Designing a minibinder against a Paracoccaceae histidine kinase

The target is a signal transduction histidine kinase from Paracoccaceae, possibly a single domain: MTSPTNNIAALLGSRICHDLVSPIGAISNGVELLQMSGDASGPEIELIHESVENANARIRFFRIAFGVASPQQVVGANEVRDILTSLTRNTRMEMDWQSAADHTRADVKLIFLLLQCFEAAMPWGGHITITHSGGTWQVSGTSDRMKIRAELWDALQNKNQNAEISASEVQFLLLPELLAMAGRSLQLEVSETGITARF

Starting binder: MYELYKQILPDVYENHKKFAEYYKKGDLASKKAINTYMDEQIKELALIIEILSGYATPEELAPFQEELDKLEAENAELEKKIEAAQ

Predicted starting complex, target first:
């Protein structure tokens, strides 16, 4: 018999495969071009380099968002900013991490899950600001155009548990459980031009 | 887990196969660069196993880990050949 844990593992595996296929394929294209030319040139090596960096950026983000966070692990602001900058390079999304402090990996995991929720609502890009003050996290995202599936955002507040979740939306299953385990409540303000979340 | 085994691993094996074929004719600097990038790809696969260890059983991950070990061994042999050619 399958369990809920096995269903999440299948969704997450599908999410990782889907997001990494393109960068891994681009590495293959670069090596193929080197085979055809016989001599390495700047463009072929640069294609391989950029493709490796694109895959690295996504998997580093996923390690924090989905990986296990032990209670004593911390992540520094420079590392968080490097991950987010690499993730959003050459995209229409800007993510502005405004805390200078070290934070527990558990807290950063919650934020990275929430950022994926914002990404799902902002497929055309926009600007996301992340702040921490007085023990409270705030994430504010704005865009000229939002794509908001109300049933997913209701699920974050435990108001709807019947939403169908695809692999690209697995964060909407994980985040509310992890917030509850951390003793945190999520407060949301949702509009046509922006979302603000606090916990 | 089946999707990771059926989608990601074949693409990585194809990359390693193409690099091994290139080894005979590329200059030394290009061989070193590609060997480094293949090592990074292997590290990425190891991170995928780490991520999934919180959600999947060791039995579910074992085939993926076994294939990763094969890739590591193959790339290490190529690295030795590159060092010997210096």
């Amino acid at each position: 018999m399958t369990s809920p844990t096995n269903n999440i593992a299948a969704l997450l595996g599908s999410r990782i495969c889907h997001d990494l296929v393109s960068p891994i394929g681009a590495i293959s294209n670069g090596v193929e071009l080197l085979q055809m030319s016989g001599d390495a040139s700047g463009p072929e090596i640069e294609l391989i380099h950029e493709s490796v960096e694109n895959a690295n950026a996504r998997i580093r983000f996923f390690r924090i968002a989905f990986g296990v966070a032990s209670p004593q692990q911390v992540v520094g602001a420079n590392e968080v900013r490097d991950i987010l900058t690499s993730l959003t390079r050459n995209t229409r999304m800007e993510m502005d991490w405004q805390s200078a402090a070290d934070h527990t990996r558990a807290d950063v995991k919650l934020i990275f899950l929430l950022l994926q929720c914002f990404e799902a609502a902002m497929p055309w890009g926009g600007h996301i600001t992340i702040t921490h003050s007085g023990g409270t996290w705030q994430v504010s995202g704005t865009s000229d155009r939002m794509k908001i599936r109300a049933e997913l955002w209701d699920a974050l507040q435990n108001k709807n548990q019947n939403a169908e979740i695809s692999a690209s939306e697995v964060q909407f299953l994980l985040l509310p459980e992890l917030l509850a385990m951390a003793g945190r409540s999520l407060q949301l303000e949702v509009s046509e031009t922006g979302i603000t979340a606090r916990f | 887990m089946y999707e990771l085994y059926k989608q990601i691993l074949p693409d990585v094996y194809e990359n390693h196969k193409k690099f091994a074929e290139y080894y005979k004719k590329g200059d030394l600097a290009s061989k070193k660069a590609i060997n480094t990038y293949m090592d990074e790809q292997i590290k990425e696969l190891a991170l995928i196993i780490e991520i999934l260890s919180g959600y999947a059983t060791p039995e579910e991950l074992a085939p993926f880990q076994e294939e990763l070990d094969k890739l590591e061994a193959e790339n290490a042999e190529l690295e030795k050949k590159i060092e010997a050619a210096q």

All structures and outcomes here are computed predictions, untested by experiment.

Trial 1. Ile8Ala + Tyr55His changes binder residues that pack against target Cys17, Leu20 and Ile24 (position 8) and target Ile8, Ala9, Leu12 and Phe66 (position 55). The prediction is a large regression from the starting design, which remains the parent. No credible complex emerges, perhaps because both changes remove nonpolar surface.

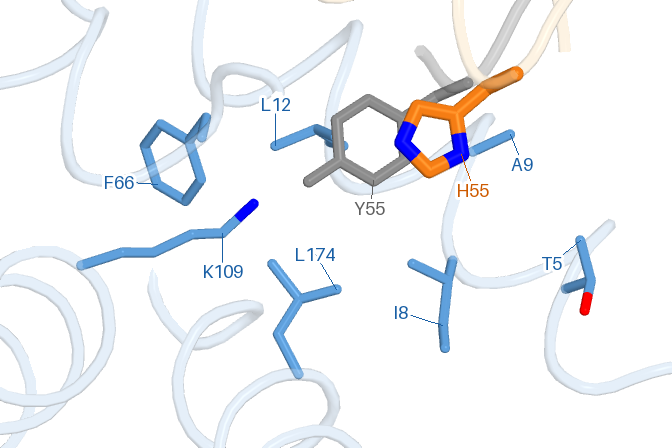
Tyr55His near target Ile8, Ala9, Leu12 and Phe66, with the old side chain gray, the new orange and target residues blue. These views use one predicted model apiece and draw its polar contacts as dashes; only those that persist from model to model count as bonds in the text.

Trial 2. Asn15Thr + Tyr55Phe replaces an asparagine hydrogen-bonded to target Ile24 and Ser28, and a tyrosine bonded to target Phe66's backbone. Incorporating them is predicted to reduce affinity sharply. The binder finds no reliable placement, and disrupted hydrogen bonding at either site could be responsible.

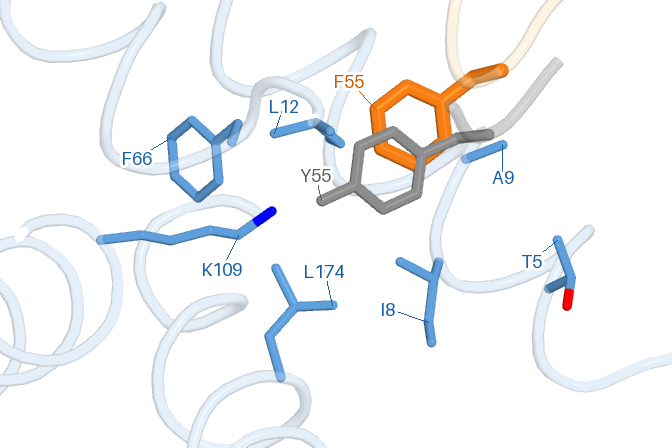
Tyr55Phe beside target Ile8, Ala9, Leu12 and Phe66.

Trial 3. In Lys31Leu + Gln41Arg + Glu72Lys, only Gln41 reaches the target, grazing Ile24 and Ile27. The modelled hold tightens greatly, making this the parent. Arg41 packs against target Ile24 and the binder shifts, bringing its Tyr5 onto target Cys17 and its Ile8 and Leu9 onto target Val21. The new seating may matter more than any single side chain.

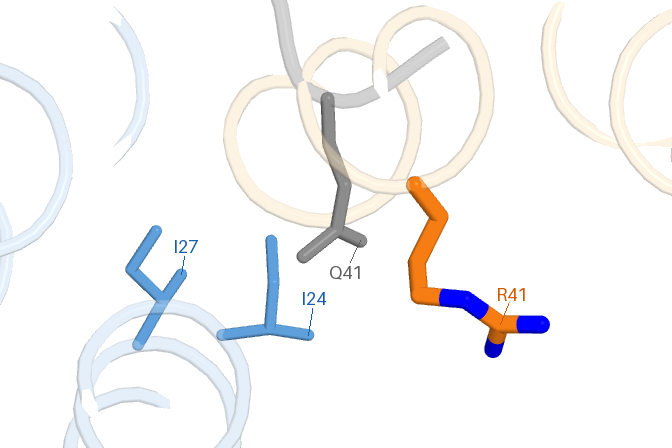
Gln41Arg beside target Ile24 and Ile27.

Trial 4. Leu4Arg + Leu52Pro + Glu60Gly alters a leucine brushing target Ser14, another resting on target Leu12 and Gly13, and a glutamate outside the interface. This is probably a far weaker binder than the parent. No dependable complex forms; proline and glycine both tend to destabilize helices, and Pro52 falls within the third, which carries much of the interface.

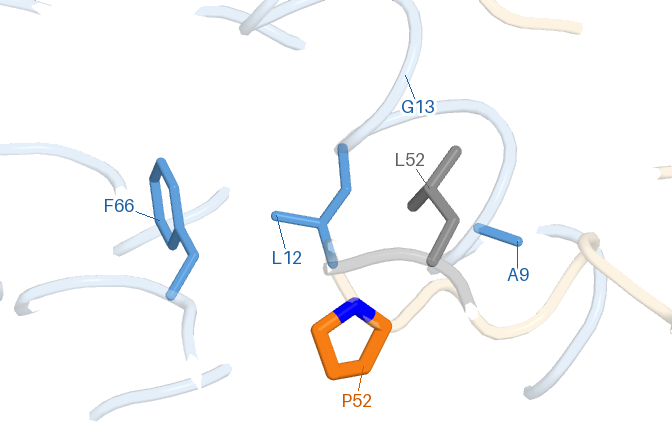
Leu52Pro, overlaid on the parent's pose, near target Ala9, Leu12, Gly13 and Phe66.

Trial 5. Asn15Ser + Ala29Leu + Tyr55Trp changes residues that respectively hydrogen-bond to target Ser28 and Asn29, touch target Ala40, and cover target Ile8, Ala9 and Leu12. The prediction is essentially unchanged, so the parent stays. Ser15 bonds to target Ser28 and Glu32, Leu29 adds target Leu34, and Trp55 adds target Thr5 and Leu174. Binder Ile8 loses target Val21, possibly offsetting these gains.

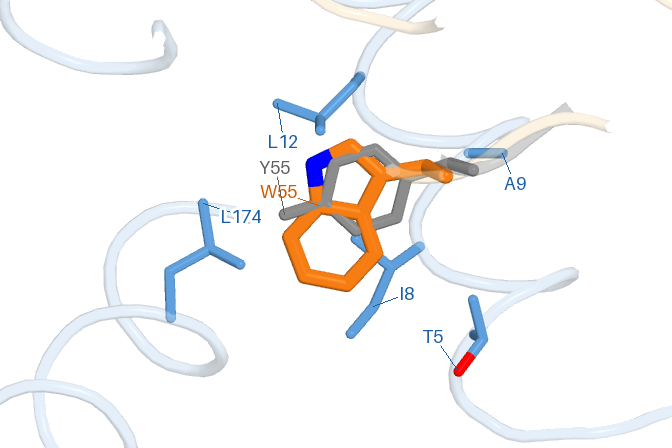
Tyr55Trp with target Thr5, Ile8, Ala9, Leu12 and Leu174.

Trial 6. Ala33Leu + Ile34Val changes two third-helix residues that skim target Val31. Incorporating them should reduce predicted affinity. Leu33 packs against target Val31 and Ile48, but Val34 loses contact and binder Ile8 and Leu9 leave target Val21. Extra bulk at 33 may unseat distant packing.

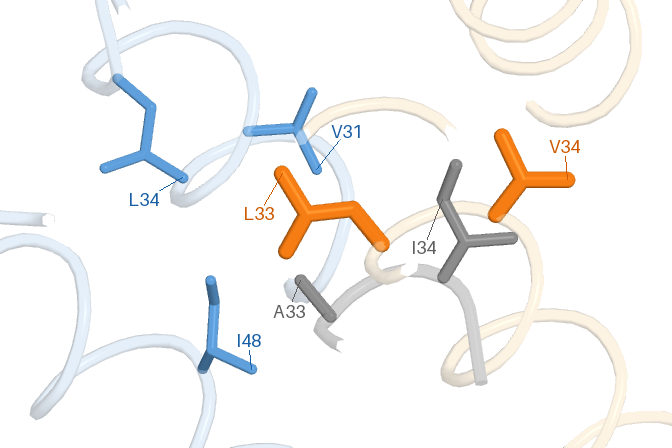
Ala33Leu and Ile34Val near target Val31, Leu34 and Ile48.

Trial 7. Glu40Arg + Lys43Leu + Leu52Ala replaces third-helix residues that respectively pack against target Ile27 and Val52, hydrogen-bond to target Asn56, and touch target Leu12 and Gly13. The computed hold loosens drastically. No convincing complex remains, and a charge reversal, a missing donor and a shortened side chain are all suspects.

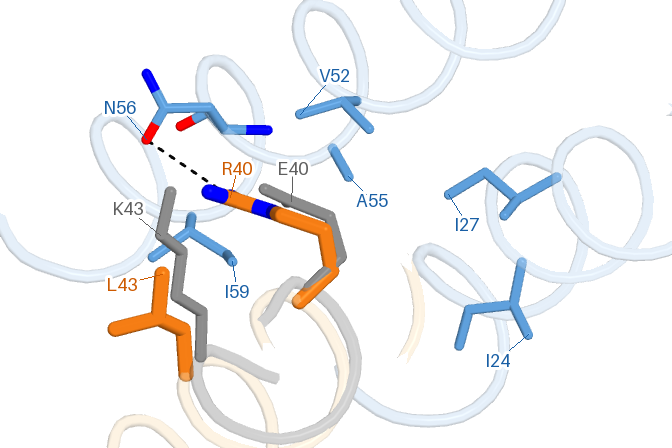
Glu40Arg and Lys43Leu near target Ile27, Val52 and Asn56.

Trial 8. Leu47Met + Ile48Val changes a leucine lying against target Ile59, Phe62 and Arg63 and an isoleucine against target Ile16. This variant is expected to bind more weakly than the parent. Both replacements keep those partners, but binder Ile8 loses target Val21 and binder Leu52 loses target Leu12, suggesting that small shape differences here spread along the interface.

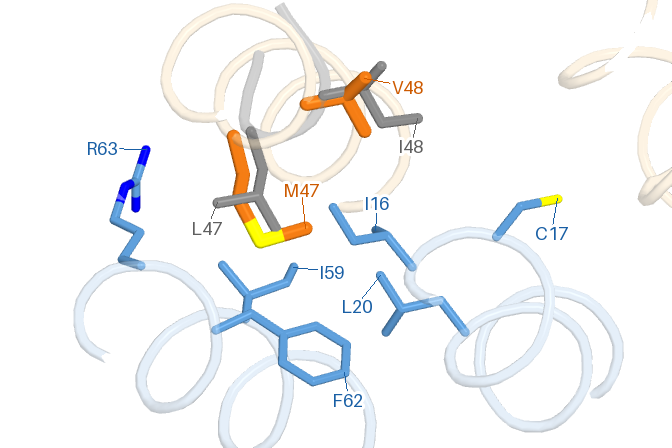
Leu47Met and Ile48Val beside target Ile16, Ile59, Phe62 and Arg63.

Trial 9. In Met38Ala + Glu44Val + Gly54Ser, only Glu44 has steady partners, target Leu20 and Ile24. The prediction is an improvement, and this becomes the parent. Val44 keeps both partners, while Ser54 grazes target Val68. Removing a charge from a nonpolar patch plausibly helps, since burying a carboxylate costs its hydration, though the companion changes may contribute.

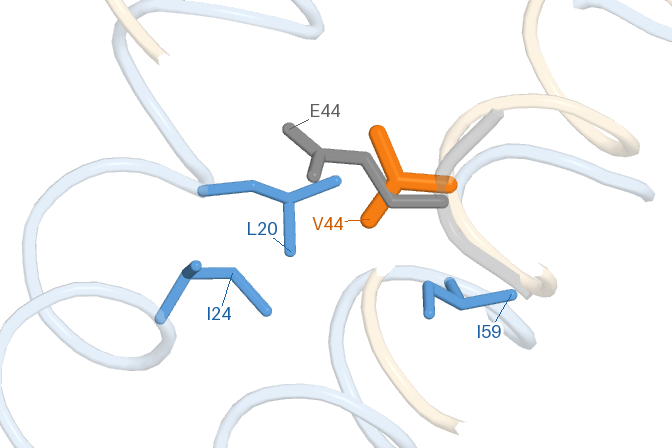
Glu44Val beside target Leu20, Ile24 and Ile59.

Trial 10. Glu40Gln + Leu52Arg + Tyr55Trp changes the glutamate on target Ile27 and Val52 and both residues covering target Ala9 and Leu12. Incorporating them is predicted to lower affinity. Gln40 adds a hydrogen bond to target Asn56 and Trp55 keeps its partners, but Arg52 trades its packing for a bond to target Ala9's backbone. That lost packing is a likely cost.

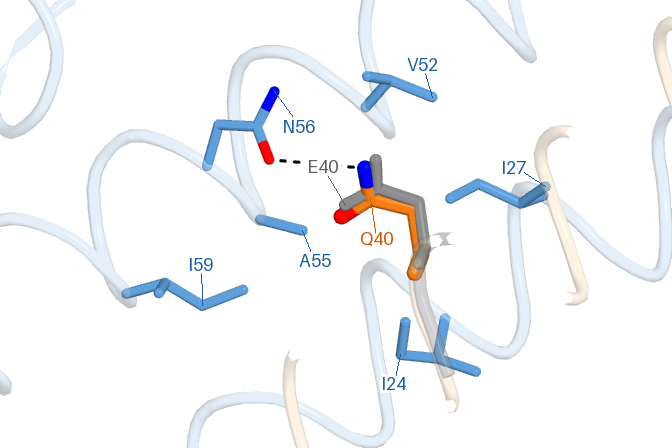
Glu40Gln near target Ile27, Val52 and Asn56.

Trial 11. Tyr22Asp + Tyr55His replaces one tyrosine against target Gln35 and another against target Ile8, Ala9 and Leu12. The modelled hold tightens, giving a new parent. Asp22 loses contact, His55 keeps the tyrosine's partners, and binder His16 gains hydrogen bonds to target Ser28 and Gln35, which may explain the gain. Trial 1's result could therefore reflect Ile8Ala or the earlier pose.

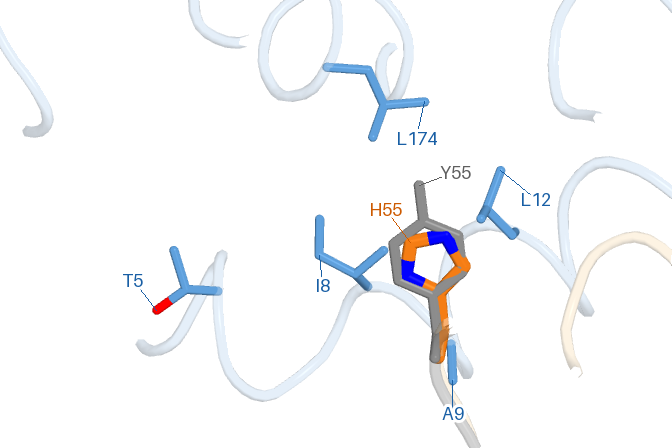
Tyr55His beside target Ile8, Ala9 and Leu12.

Trial 12. Ile8Glu + Tyr37His + Lys43Pro changes residues that respectively touch target Cys17 and His18, pack against target Ile27 and Ser28, and hydrogen-bond to target Asn56. This is probably a much weaker binder. No trustworthy pose is found; a charge at a packing position and a mid-helix proline are both plausible causes.

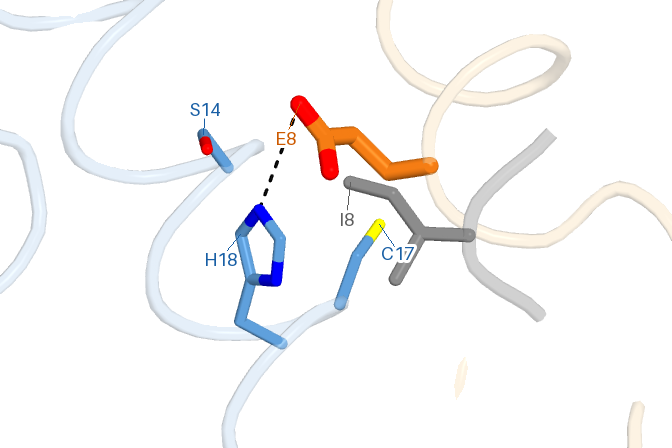
Ile8Glu near target Ser14, Cys17 and His18.

Trial 13. Ala33Gln + Leu52Ala changes an alanine just reaching target Val31, Leu34 and Ile48, and the leucine on target Ala9 and Leu12. The prediction is a regression. Gln33 packs against target Leu34, Ile45 and Ile48, but Ala52 only brushes target Ala9 and binder His55 loses target Leu12. Uncovering that leucine may outweigh the added contacts.

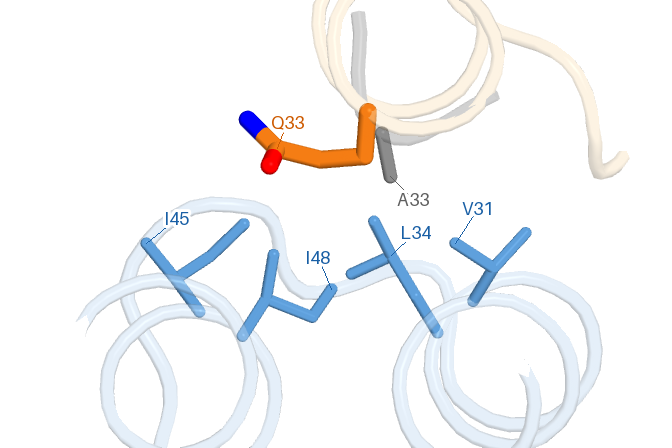
Ala33Gln among target Val31, Leu34, Ile45 and Ile48.

Trial 14. His16Asn + Glu40Tyr + His55Leu replaces the histidine bonded to target Ser28 and Gln35, the glutamate on target Ile27 and Val52, and the histidine on target Ile8, Ala9 and Leu12. Predicted affinity falls steeply. Tyr40 spreads over target Ile24, Ile27, Ala55 and Ile59, but Asn16 disengages and Leu55 retains only target Ala9. The added central packing apparently cannot offset losses at both ends.

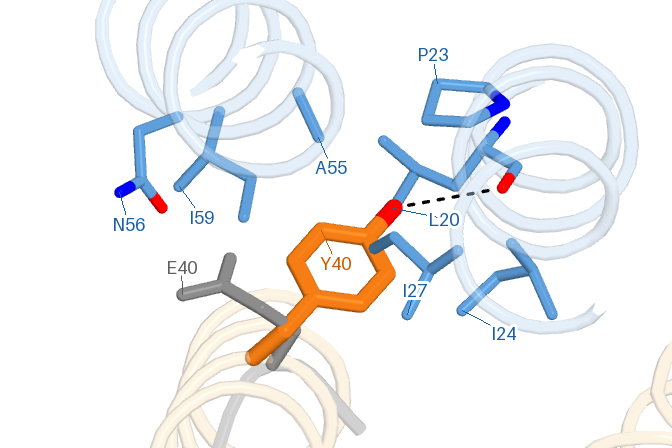
Glu40Tyr among target Leu20, Ile24, Ile27, Ala55 and Ile59.

Trial 15. Leu9Tyr + Leu47Phe enlarges a loop leucine on target Cys17, Val21 and Ile24 and a helical one on target Ile59, Phe62 and Arg63. The computed hold is about the same, and the parent stays. Tyr9 adds backbone hydrogen bonds to target Cys17 and Val21, and Phe47 reaches target Ile16. However, binder Lys43 loses target Asn56 and binder Ile51 loses target Phe62, so the effects may cancel.

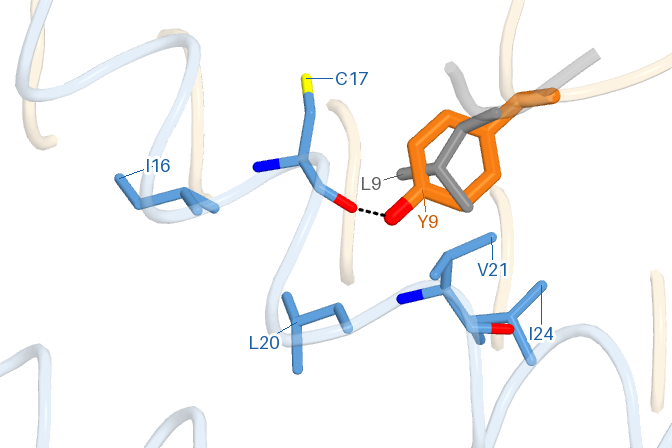
Leu9Tyr beside target Cys17, Val21 and Ile24.

Trial 16. Leu4Val + Ile34Ala + Leu47Phe trims residues grazing target Ser14 (position 4) and target Val31 and Gln35 (position 34), and enlarges the leucine on target Ile59, Phe62 and Arg63. This binder is predicted to be weaker than the parent. Phe47 repeats its previous gains and losses, while Val4 loses contact. The trimming or the absence of Tyr9 could tip the balance.

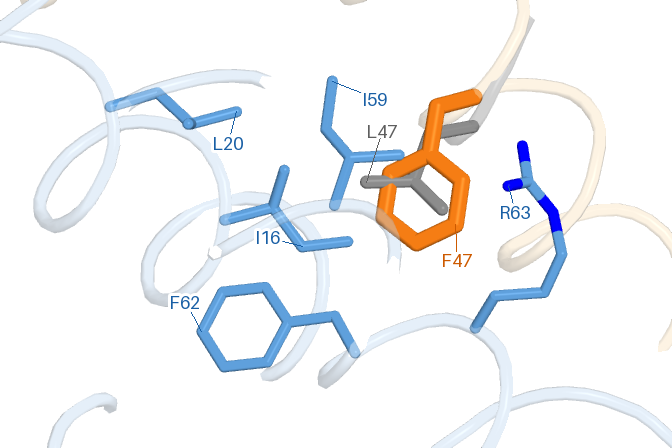
Leu47Phe beside target Ile16, Ile59, Phe62 and Arg63.

The best design comes from trial 11 and carries Tyr22Asp + Lys31Leu + Met38Ala + Gln41Arg + Glu44Val + Gly54Ser + Tyr55His + Glu72Lys. It is predicted to bind far better than the starting design, with a confidently modelled interface.

Final binder: MYELYKQILPDVYENHKKFAEDYKKGDLASLKAINTYADERIKVLALIIEILSSHATPEELAPFQEELDKLKAENAELEKKIEAAQ

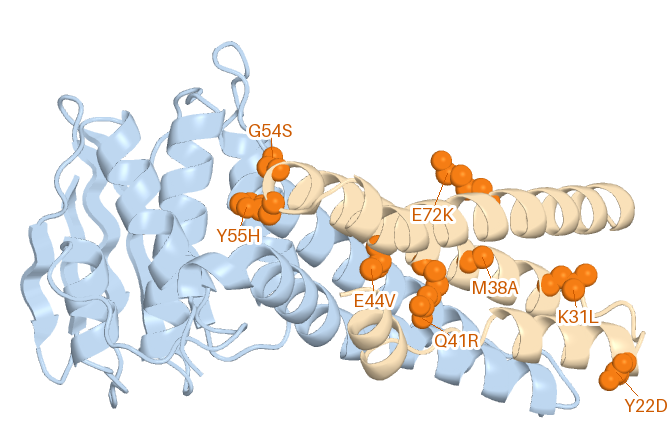
The final complex, with the target pale blue, the binder pale orange and side chains that differ from the start as orange spheres.

The predictions favor a largely nonpolar face along the target's helices: binder Ile8 and Leu9 around target Cys17, Val44 on target Leu20 and Ile24, Leu47, Ile48 and Ile51 across target Ile16, Ile59, Phe62 and Phe66, and Leu52 on target Ala9 and Leu12. Binder position 55 seems to suit an aromatic ring covering target Ile8, Ala9 and Leu12, while Tyr37 and Glu40 cover target Ile27. Polar contacts complete the interface: binder His16 with target Ser28 and Gln35, Lys43 with target Asn56, and Glu50 in a salt bridge with target Arg63.

The predictions disfavor proline in the third helix, small or charged residues at binder positions 8 and 52, enlarging Ala33, trimming Ile34 and replacing Glu40. Every trial combined changes, so these preferences are inferences. Extra contacts repeatedly bring no predicted gain when existing packing is lost elsewhere.